Student: The target is RecQ-mediated genome instability protein 2, from Ditrysia.

Target sequence: MAVNPIKYLSKDLIDKPIPLDVWLQGTIEEVVGNNILIISDNFGKVKITKLESADGVVDTKSTYCCIIGVAVNTKGLPEVQATKFIDLSMQPQMKMSWETEVQEAQLLLQGKILPTIK

Starting nanobody sequence: QVQLQESGGGLVQPGGSLRLSCAASGFTFSNHSMYWVRQAPEKGLEWVSTIMAGGGSLYYKDSVKGRFTVSRDNAKNTLYLQMNSLKPEDAAQYYCARLDLRLRELEYRGQGTQVTVSS

Predicted starting complex, target first:
Amino acid sequence: MAVNPIKYLSKDLIDKPIPLDVWLQGTIEEVVGNNILIISDNFGKVKITKLESADGVVDTKSTYCCIIGVAVNTKGLPEVQATKFIDLSMQPQMKMSWETEVQEAQLLLQGKILPTIK
Amino acid sequence: QVQLQESGGGLVQPGGSLRLSCAASGFTFSNHSMYWVRQAPEKGLEWVSTIMAGGGSLYYKDSVKGRFTVSRDNAKNTLYLQMNSLKPEDAAQYYCARLDLRLRELEYRGQGTQVTVSS
Repeated sequence: MAVNPIKYLSKDLIDKPIPLDVWLQGTIEEVVGNNILIISDNFGKVKITKLESADGVVDTKSTYCCIIGVAVNTKGLPEVQATKFIDLSMQPQMKMSWETEVQEAQLLLQGKILPTIK
Repeated sequence: QVQLQESGGGLVQPGGSLRLSCAASGFTFSNHSMYWVRQAPEKGLEWVSTIMAGGGSLYYKDSVKGRFTVSRDNAKNTLYLQMNSLKPEDAAQYYCARLDLRLRELEYRGQGTQVTVSS
């Protein structure tokens, strides 16, 4: 199970050391069987696997989702083994805010949002 | 205009608890990530906790993890910080803030609320 997953955009996964606990959101581009998704954001695609073992259920009408999981390949098309699937199809505000949320989270983790400037 | 008003501070013994509140107005509260920062005497401002706007993701300074819980009520435009197992090093003036992402700066406009921890 992923512990303390970090928010990433698809491009942020490239060449990261694995295994990596990740928190992703993306548009569902392709559903393969009951266990594989291809999702996308504005920067690329990610292959999601092991959905049969994850918490949550992929509905045939699902269009947008959150994936909590473990990145196991970060070369070429990244692969993330899912531990949780969350259907966000009916929450457009979460899609609209995602890039900003990732940016803020990364800045915070890097120590670049500092109160000491004042 | 943006207004942030902190409350809920006070004097507590080590190991005690306090719940801070931050009443916000003058902006769309639910669209903004909100931050708790603190300042102890002879120290600079220190980040304590963040709650993100979208999914409400929670972040904590390592020294407060497991002891502090940040939350928000978007219907009441209110940010909270539940502080448990308080230690002397937690004593500070606490401020809530929102991020100005363009400037990468935390905006805090309230007077803060004092937390004092003494035996």

Tutor: All structures and binding changes here are computed predictions, not measurements.

Student: Numbering sequentially along each chain, is Ser57Glu/Arg104Tyr in the binder bad news for binding?

Tutor: Yes, it's predicted to be bad news. In the parent, our best design so far, CDR2's Ser57 hydrogen-bonds to target Lys7, and CDR3's Arg104 rests against target Leu107. The mutant cannot be placed reliably, and this pair alone doesn't show which mutation is responsible.

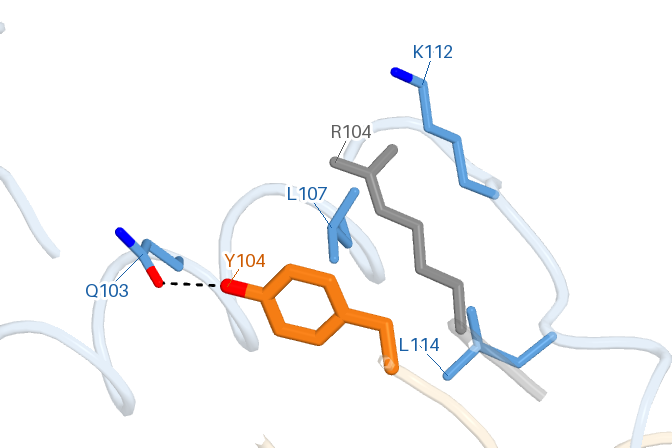
Arg104Tyr, with the old side chain in gray, the new one in orange, and target Gln103, Leu107, Lys112 and Leu114 in blue. These views use one predicted model apiece and draw its polar contacts as dashes; the discussion ignores those that don't recur across predictions.

Student: Does Ser33Glu/Tyr35Asn bind less well than the parent?

Tutor: Yes, less well in the prediction. Both original CDR1 residues hydrogen-bond to target Glu104, and Tyr35 also touches target Leu108 and Ile113. The new contacts are uncertain, but glutamate may repel Glu104, and asparagine lacks the ring's reach.

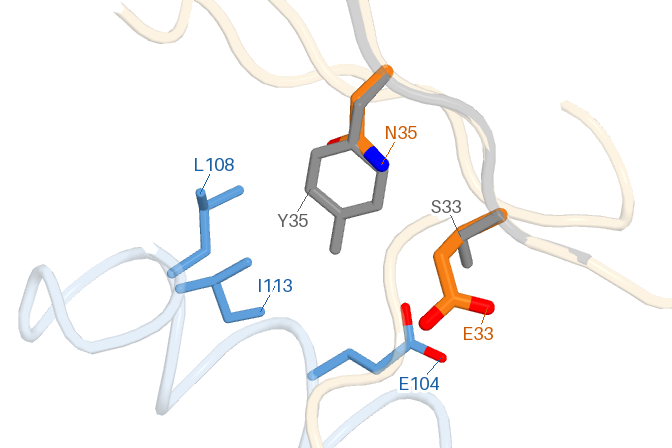
Ser33Glu/Tyr35Asn laid onto the parent's pose, with target Glu104, Leu108 and Ile113.

Student: Does Thr50Trp/Ala53Arg weaken binding?

Tutor: Yes, it's expected to. In CDR2, Thr50 sits against Leu108 on the target's helix, while Ala53 only grazes target Glu101. Both replacements are much larger, so crowding is plausible, though there is no dependable structure to show it.

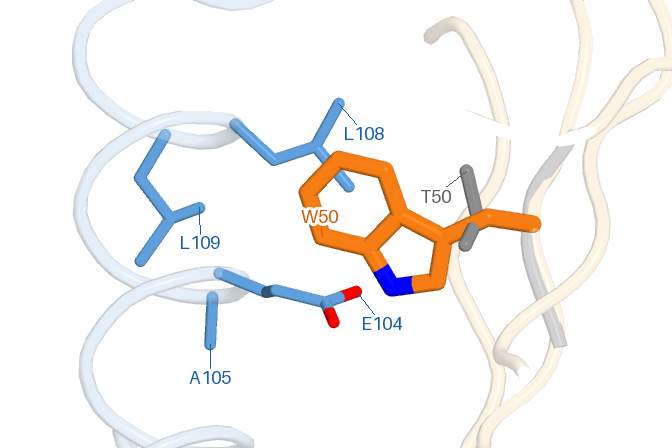
Thr50Trp laid onto the parent's pose, with target Glu104, Ala105, Leu108 and Leu109.

Student: Which label fits Tyr59Gln: beneficial, detrimental or neutral?

Tutor: Detrimental, as modelled. CDR2's Tyr59 helps cover target Leu108. Where glutamine would sit is unclear, but a flexible polar chain probably shields a leucine less well than an aromatic ring does.

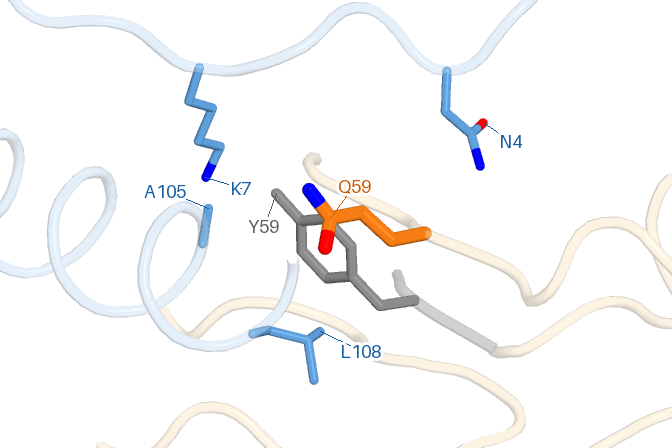
Tyr59Gln with target Asn4, Lys7, Ala105 and Leu108.

Student: Is Ser33Leu/Leu106Phe a better binder, a worse one or equivalent?

Tutor: A worse binder by prediction, with no settled placement. Leucine cannot make Ser33's hydrogen bond to target Glu104, and phenylalanine reshapes the CDR3 side chain that meets target Ile113 and Pro115. Either could matter.

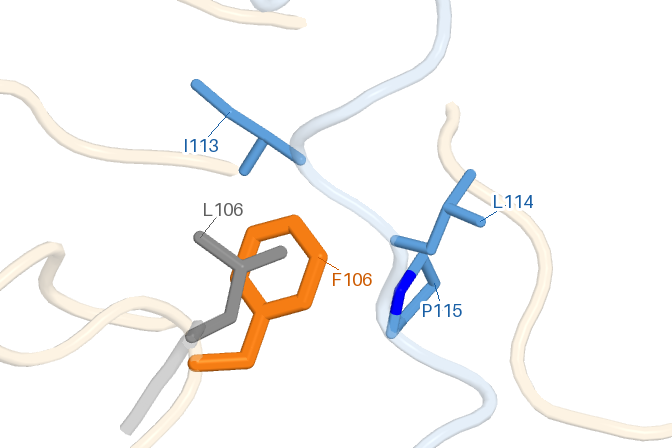
Leu106Phe laid onto the parent's pose, with target Ile113, Leu114 and Pro115.

Student: Is Tyr35Asn/Ala53Tyr bad news?

Tutor: Yes, computed binding falls. The binder gives up the tyrosine that links target Glu104 with the nearby hydrophobic residues, and adds a ring near target Glu101. The resulting geometry is unresolved, but Tyr35Asn has now appeared in two poorer mutants.

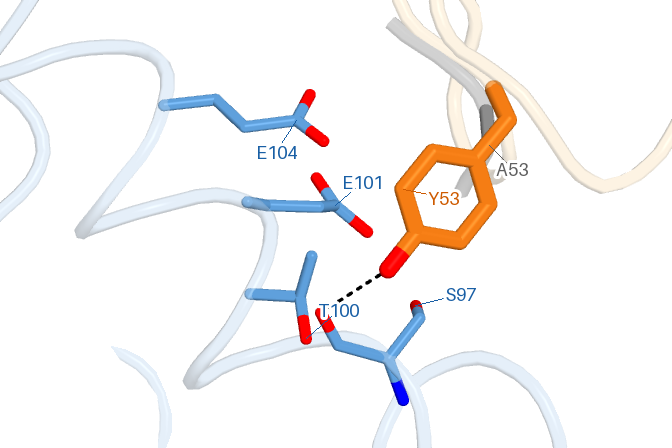
Ala53Tyr with target Ser97, Thr100, Glu101 and Glu104.

Student: Does Gly54Ser/Leu101Gln bind less well than the parent?

Tutor: No, it's predicted to bind about as well. Position 54 in CDR2 still hydrogen-bonds to target Glu101 through its backbone, which needs no particular side chain. In CDR3, Leu101 touches target Gln103, whereas glutamine touches target Thr100. With no clear gain, the parent stays.

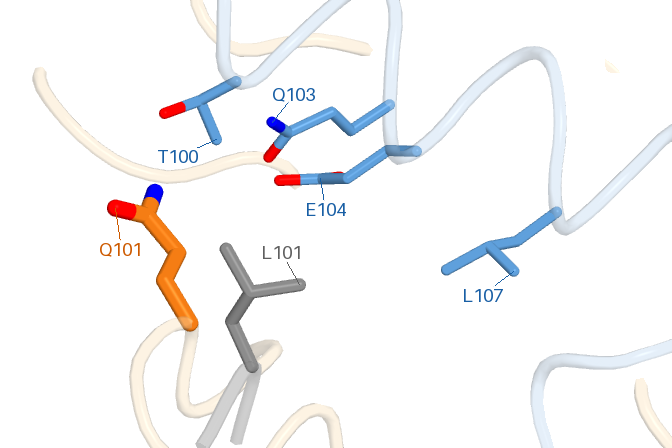
Leu101Gln with target Thr100, Gln103, Glu104 and Leu107.

Student: Does Ser57Val weaken binding?

Tutor: Yes, in the prediction it does. The mutant's placement is unreliable, but valine has no hydroxyl to accept a hydrogen bond from target Lys7. A nonpolar group is probably a poor neighbour for that charged amine.

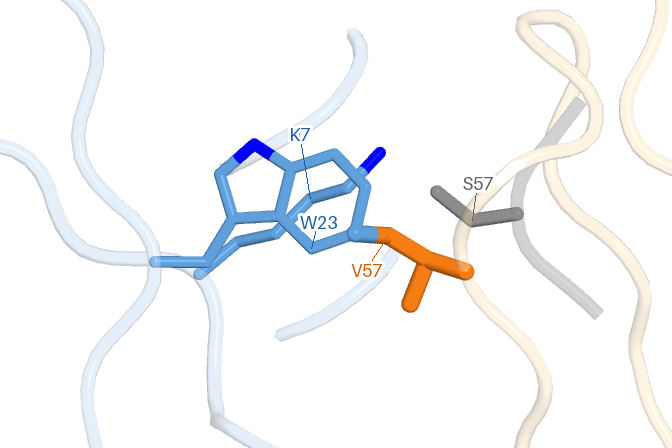
Ser57Val with target Lys7 and Trp23.

Student: Is Tyr59Val/Leu99Gly beneficial, detrimental or neutral?

Tutor: Detrimental to predicted binding. Tyr59 covers target Leu108, and CDR3's Leu99 lies against target Glu104 and Ile113. Shrinking both probably leaves gaps, although no trustworthy complex emerges and their effects can't be separated.

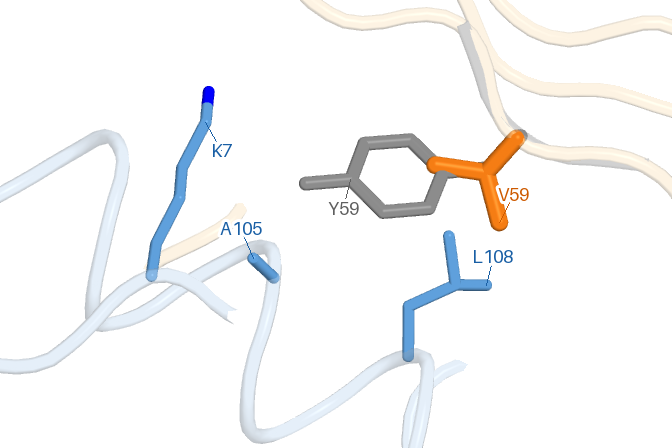
Tyr59Val laid onto the parent's pose, with target Lys7, Ala105 and Leu108.

Student: How does Met52Ala rate: better, worse or equivalent?

Tutor: Worse, as computed. CDR2's Met52 lies along the target helix at Glu104 and Ala105. Alanine's contacts can't be assigned, but a lone methyl group is probably too short to cover that surface.

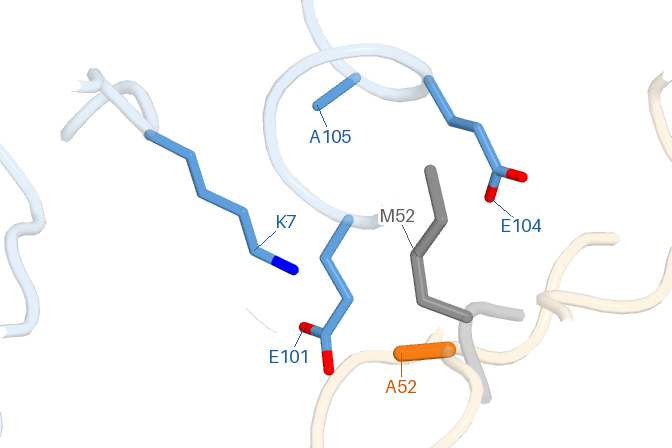
Met52Ala with target Lys7, Glu101, Glu104 and Ala105.

Student: Is Gly54Lys/Leu99Lys bad news for the binder?

Tutor: Yes, the prediction is unfavorable. Gly54 bonds to target Glu101, and Leu99 touches target Glu104 and Ile113. Lysines might seem to suit those glutamates, yet no convincing arrangement appears. Fitting long charged chains into the interface may cost more than the attraction repays.

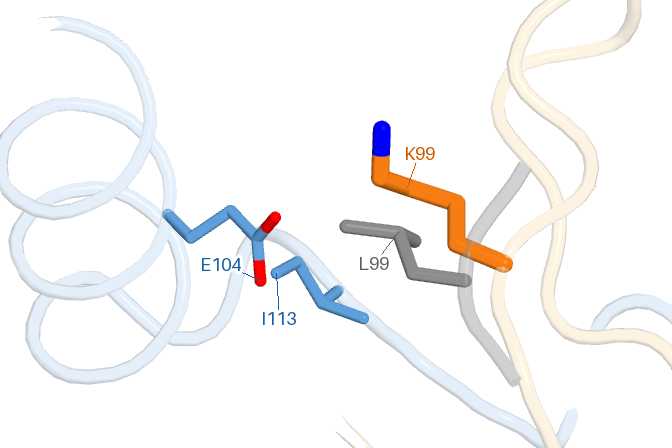
Leu99Lys laid onto the parent's pose, with target Glu104 and Ile113.

Student: Does Thr50Trp alone bind less well than the parent?

Tutor: Yes, it's modelled to bind less well even without Ala53Arg. The complex is again uncertain. Thr50 shares target Leu108 with the binder's Tyr35, Trp47 and Tyr59, so there may be no room for another large ring.

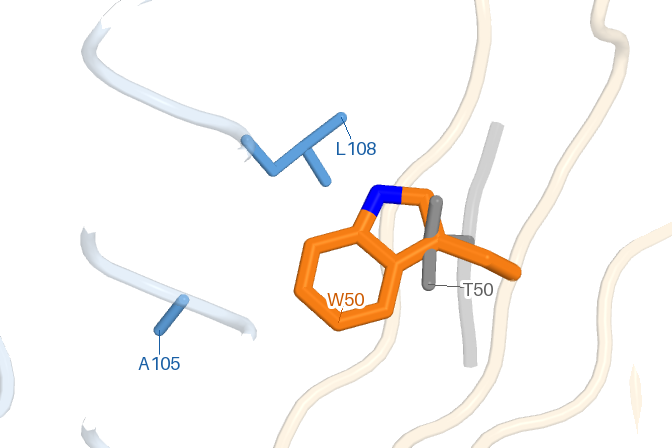
Thr50Trp with target Ala105 and Leu108.

Student: Does Tyr35Phe weaken binding?

Tutor: Yes, predicted binding weakens. Phenylalanine keeps the ring that meets target Leu108 and Ile113 in the parent and lacks only the hydroxyl. That suggests the hydrogen bond to target Glu104 matters, though the mutant's own contacts are unresolved.

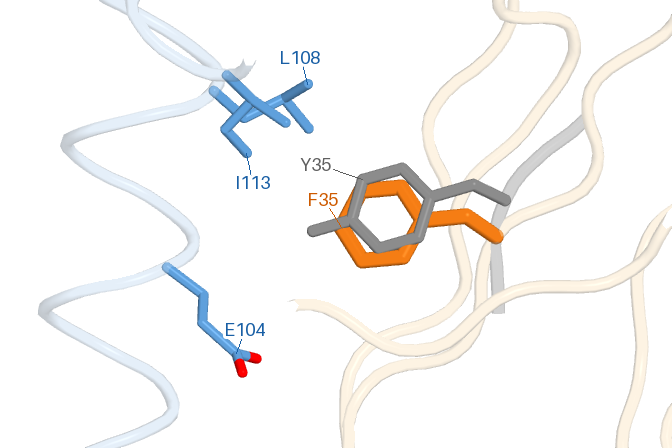
Tyr35Phe with target Glu104, Leu108 and Ile113.

Student: Choose a label for Ser57Glu alone: beneficial, detrimental or neutral.

Tutor: Beneficial, by a large predicted margin, and it becomes the parent. The hydrogen bond to target Lys7 turns into a salt bridge, and the longer side chain reaches target Trp23. Charge pairing and added contact plausibly explain the gain.

The binder also shifts. Its Tyr35 now presses against target Glu104, framework Trp47 meets target Gly111, and framework Leu45 moves from target Pro115 to Thr116. In hindsight, Arg104Tyr looks like the liability in the first mutant.

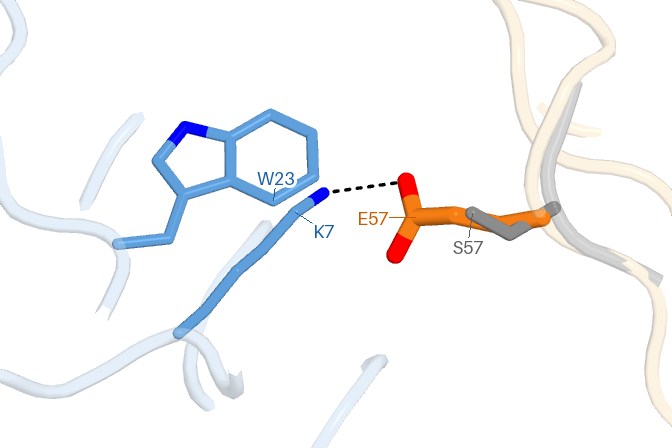
Ser57Glu with target Lys7 and Trp23, the old binder laid onto the new pose.

Student: Evaluate Gly55Thr/Glu57Ser on that parent: better, worse or equivalent?

Tutor: A better binder in the prediction, and the new parent. Position 57 returns to serine, trading its salt bridge and Trp23 contact for a hydrogen bond to target Lys7. In the outgoing parent, CDR2's Gly55 has no consistent contact. Threonine there hydrogen-bonds to target Lys7 and Glu101, bonds to Glu101 through its backbone too, and nestles against target Trp23, Trp98 and Glu101. Its hydroxyl and methyl seem well matched to this partly charged, partly aromatic site.

The pose moves again. Among the changes, binder Met52 gains target Glu101, Leu45 gains target Pro115 and Ile117, and Ser33 loses its bond to target Glu104. This mutant differs from the start only by Gly55Thr, so threonine accounts for the gain over the start.

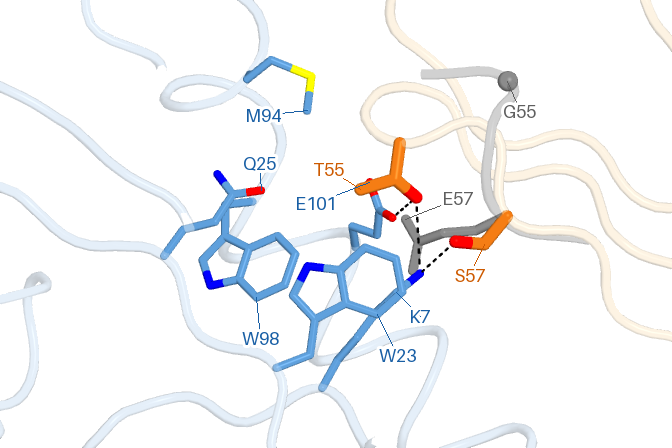
Gly55Thr/Glu57Ser with target Lys7, Trp23, Trp98 and Glu101, the old binder laid onto the new pose.

Student: Is Thr55Tyr/Leu101Tyr bad news?

Tutor: Yes, very bad news for predicted binding. It replaces both the well-connected Thr55 and Leu101, which in this parent touches target Thr100. No reliable complex results. Losing threonine's hydrogen bonds is a likely cause, but this pair can't establish that.

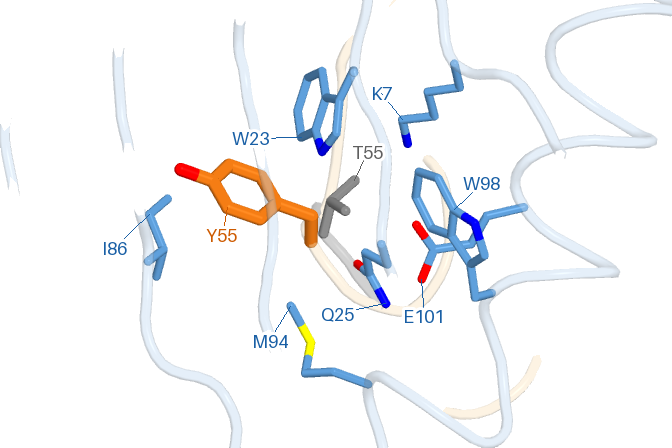
Thr55Tyr with target Lys7, Trp23, Ile86, Trp98 and Glu101.

Student: Does Thr55Tyr alone bind less well than the parent?

Tutor: Yes, far less well, as modelled. Tyrosine keeps only the contact with target Trp23, losing Lys7, Trp98 and Glu101. Binder Tyr59 also loses a hydrogen bond to target Lys7, while Ser33 regains its bond to target Glu104. The ring probably carries its hydroxyl too far out to stand in for threonine's.

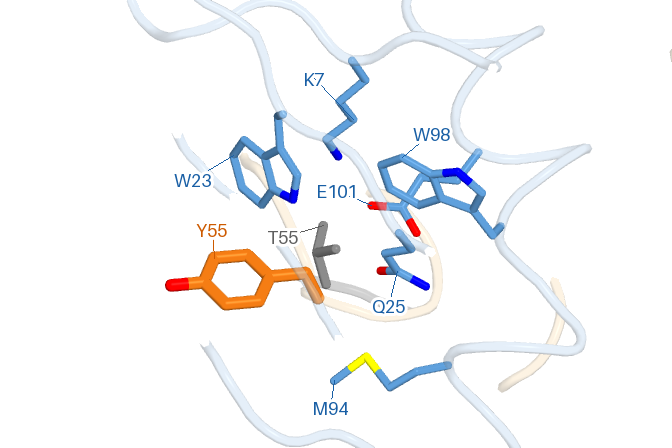
Thr55Tyr with target Lys7, Trp23, Gln25, Met94, Trp98 and Glu101.

Student: Does Leu106Phe/Glu107Pro weaken binding?

Tutor: No, it's predicted to strengthen it, and both CDR3 mutations carry forward. Leu106 touches target Ile113 and Pro115 and makes a backbone hydrogen bond to Thr116, whereas phenylalanine keeps only Ile113. Glu107 just brushes target Lys118, and proline has no lasting partner.

Binder Arg104 gains a backbone-to-backbone hydrogen bond with target Leu114, but Tyr35 loses target Ile113, and binder Glu105 and Tyr108 lose target Thr116. The contacts don't readily explain the improvement. Proline may stiffen the loop in a useful shape, but neither mutation is tested alone.

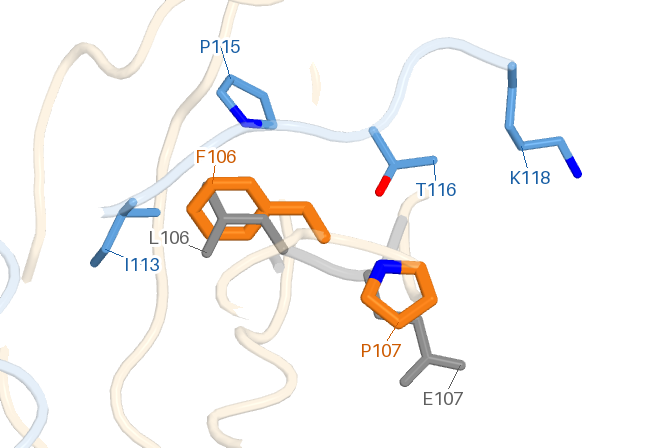
Leu106Phe/Glu107Pro with target Ile113, Pro115, Thr116 and Lys118.

Student: Is Ser33Leu beneficial, detrimental or neutral?

Tutor: Strongly detrimental in the prediction. In this parent, Ser33 has only marginal contact with target Glu104. Leucine lies against target Glu101 and Glu104, while binder Met52 loses its contact with Glu104. It may crowd the methionine and cover two carboxylates without offering them a polar partner.

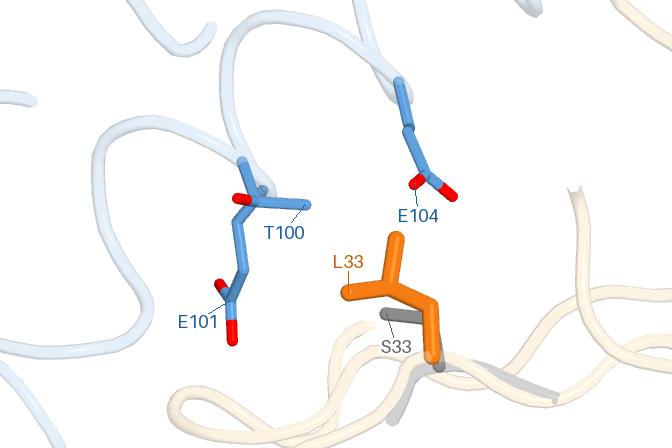
Ser33Leu with target Thr100, Glu101 and Glu104.

Student: Which design ranks highest overall?

Tutor: The one carrying Gly55Thr/Leu106Phe/Glu107Pro. It is predicted to bind far better than the start, with a confidently modelled interface.

Final sequence: QVQLQESGGGLVQPGGSLRLSCAASGFTFSNHSMYWVRQAPEKGLEWVSTIMAGTGSLYYKDSVKGRFTVSRDNAKNTLYLQMNSLKPEDAAQYYCARLDLRLREFPYRGQGTQVTVSS

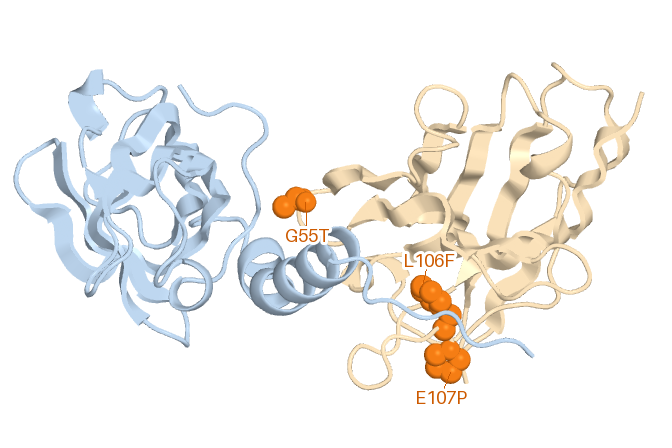
The whole final complex, with the target in pale blue, the binder in pale orange, and side chains that differ from the start as orange spheres.

Student: What does this target want from a binder?

Tutor: The predictions favor compact, polar partners for the site formed by target Lys7, Trp23, Trp98 and Glu101, above all threonine at binder position 55. At 57, serine works alongside Thr55, and glutamate is much preferred alongside Gly55. Thr55 with Glu57 remains untested.

Along the target helix at Glu104, Ala105 and Leu108, they favor keeping the binder's Tyr35 with its hydroxyl, a small Thr50, a long Met52 and an aromatic Tyr59. Framework Trp47 also covers Leu108. Toward the target loop around Ile113, they favor Phe106 and Pro107 as a pair, and probably keeping Leu99 and Arg104.

They disfavor bulky replacements such as leucine at binder position 33, tryptophan at 50 and tyrosine at 55, as well as nonpolar valine at 57 and trimming the side chains that cover the helix.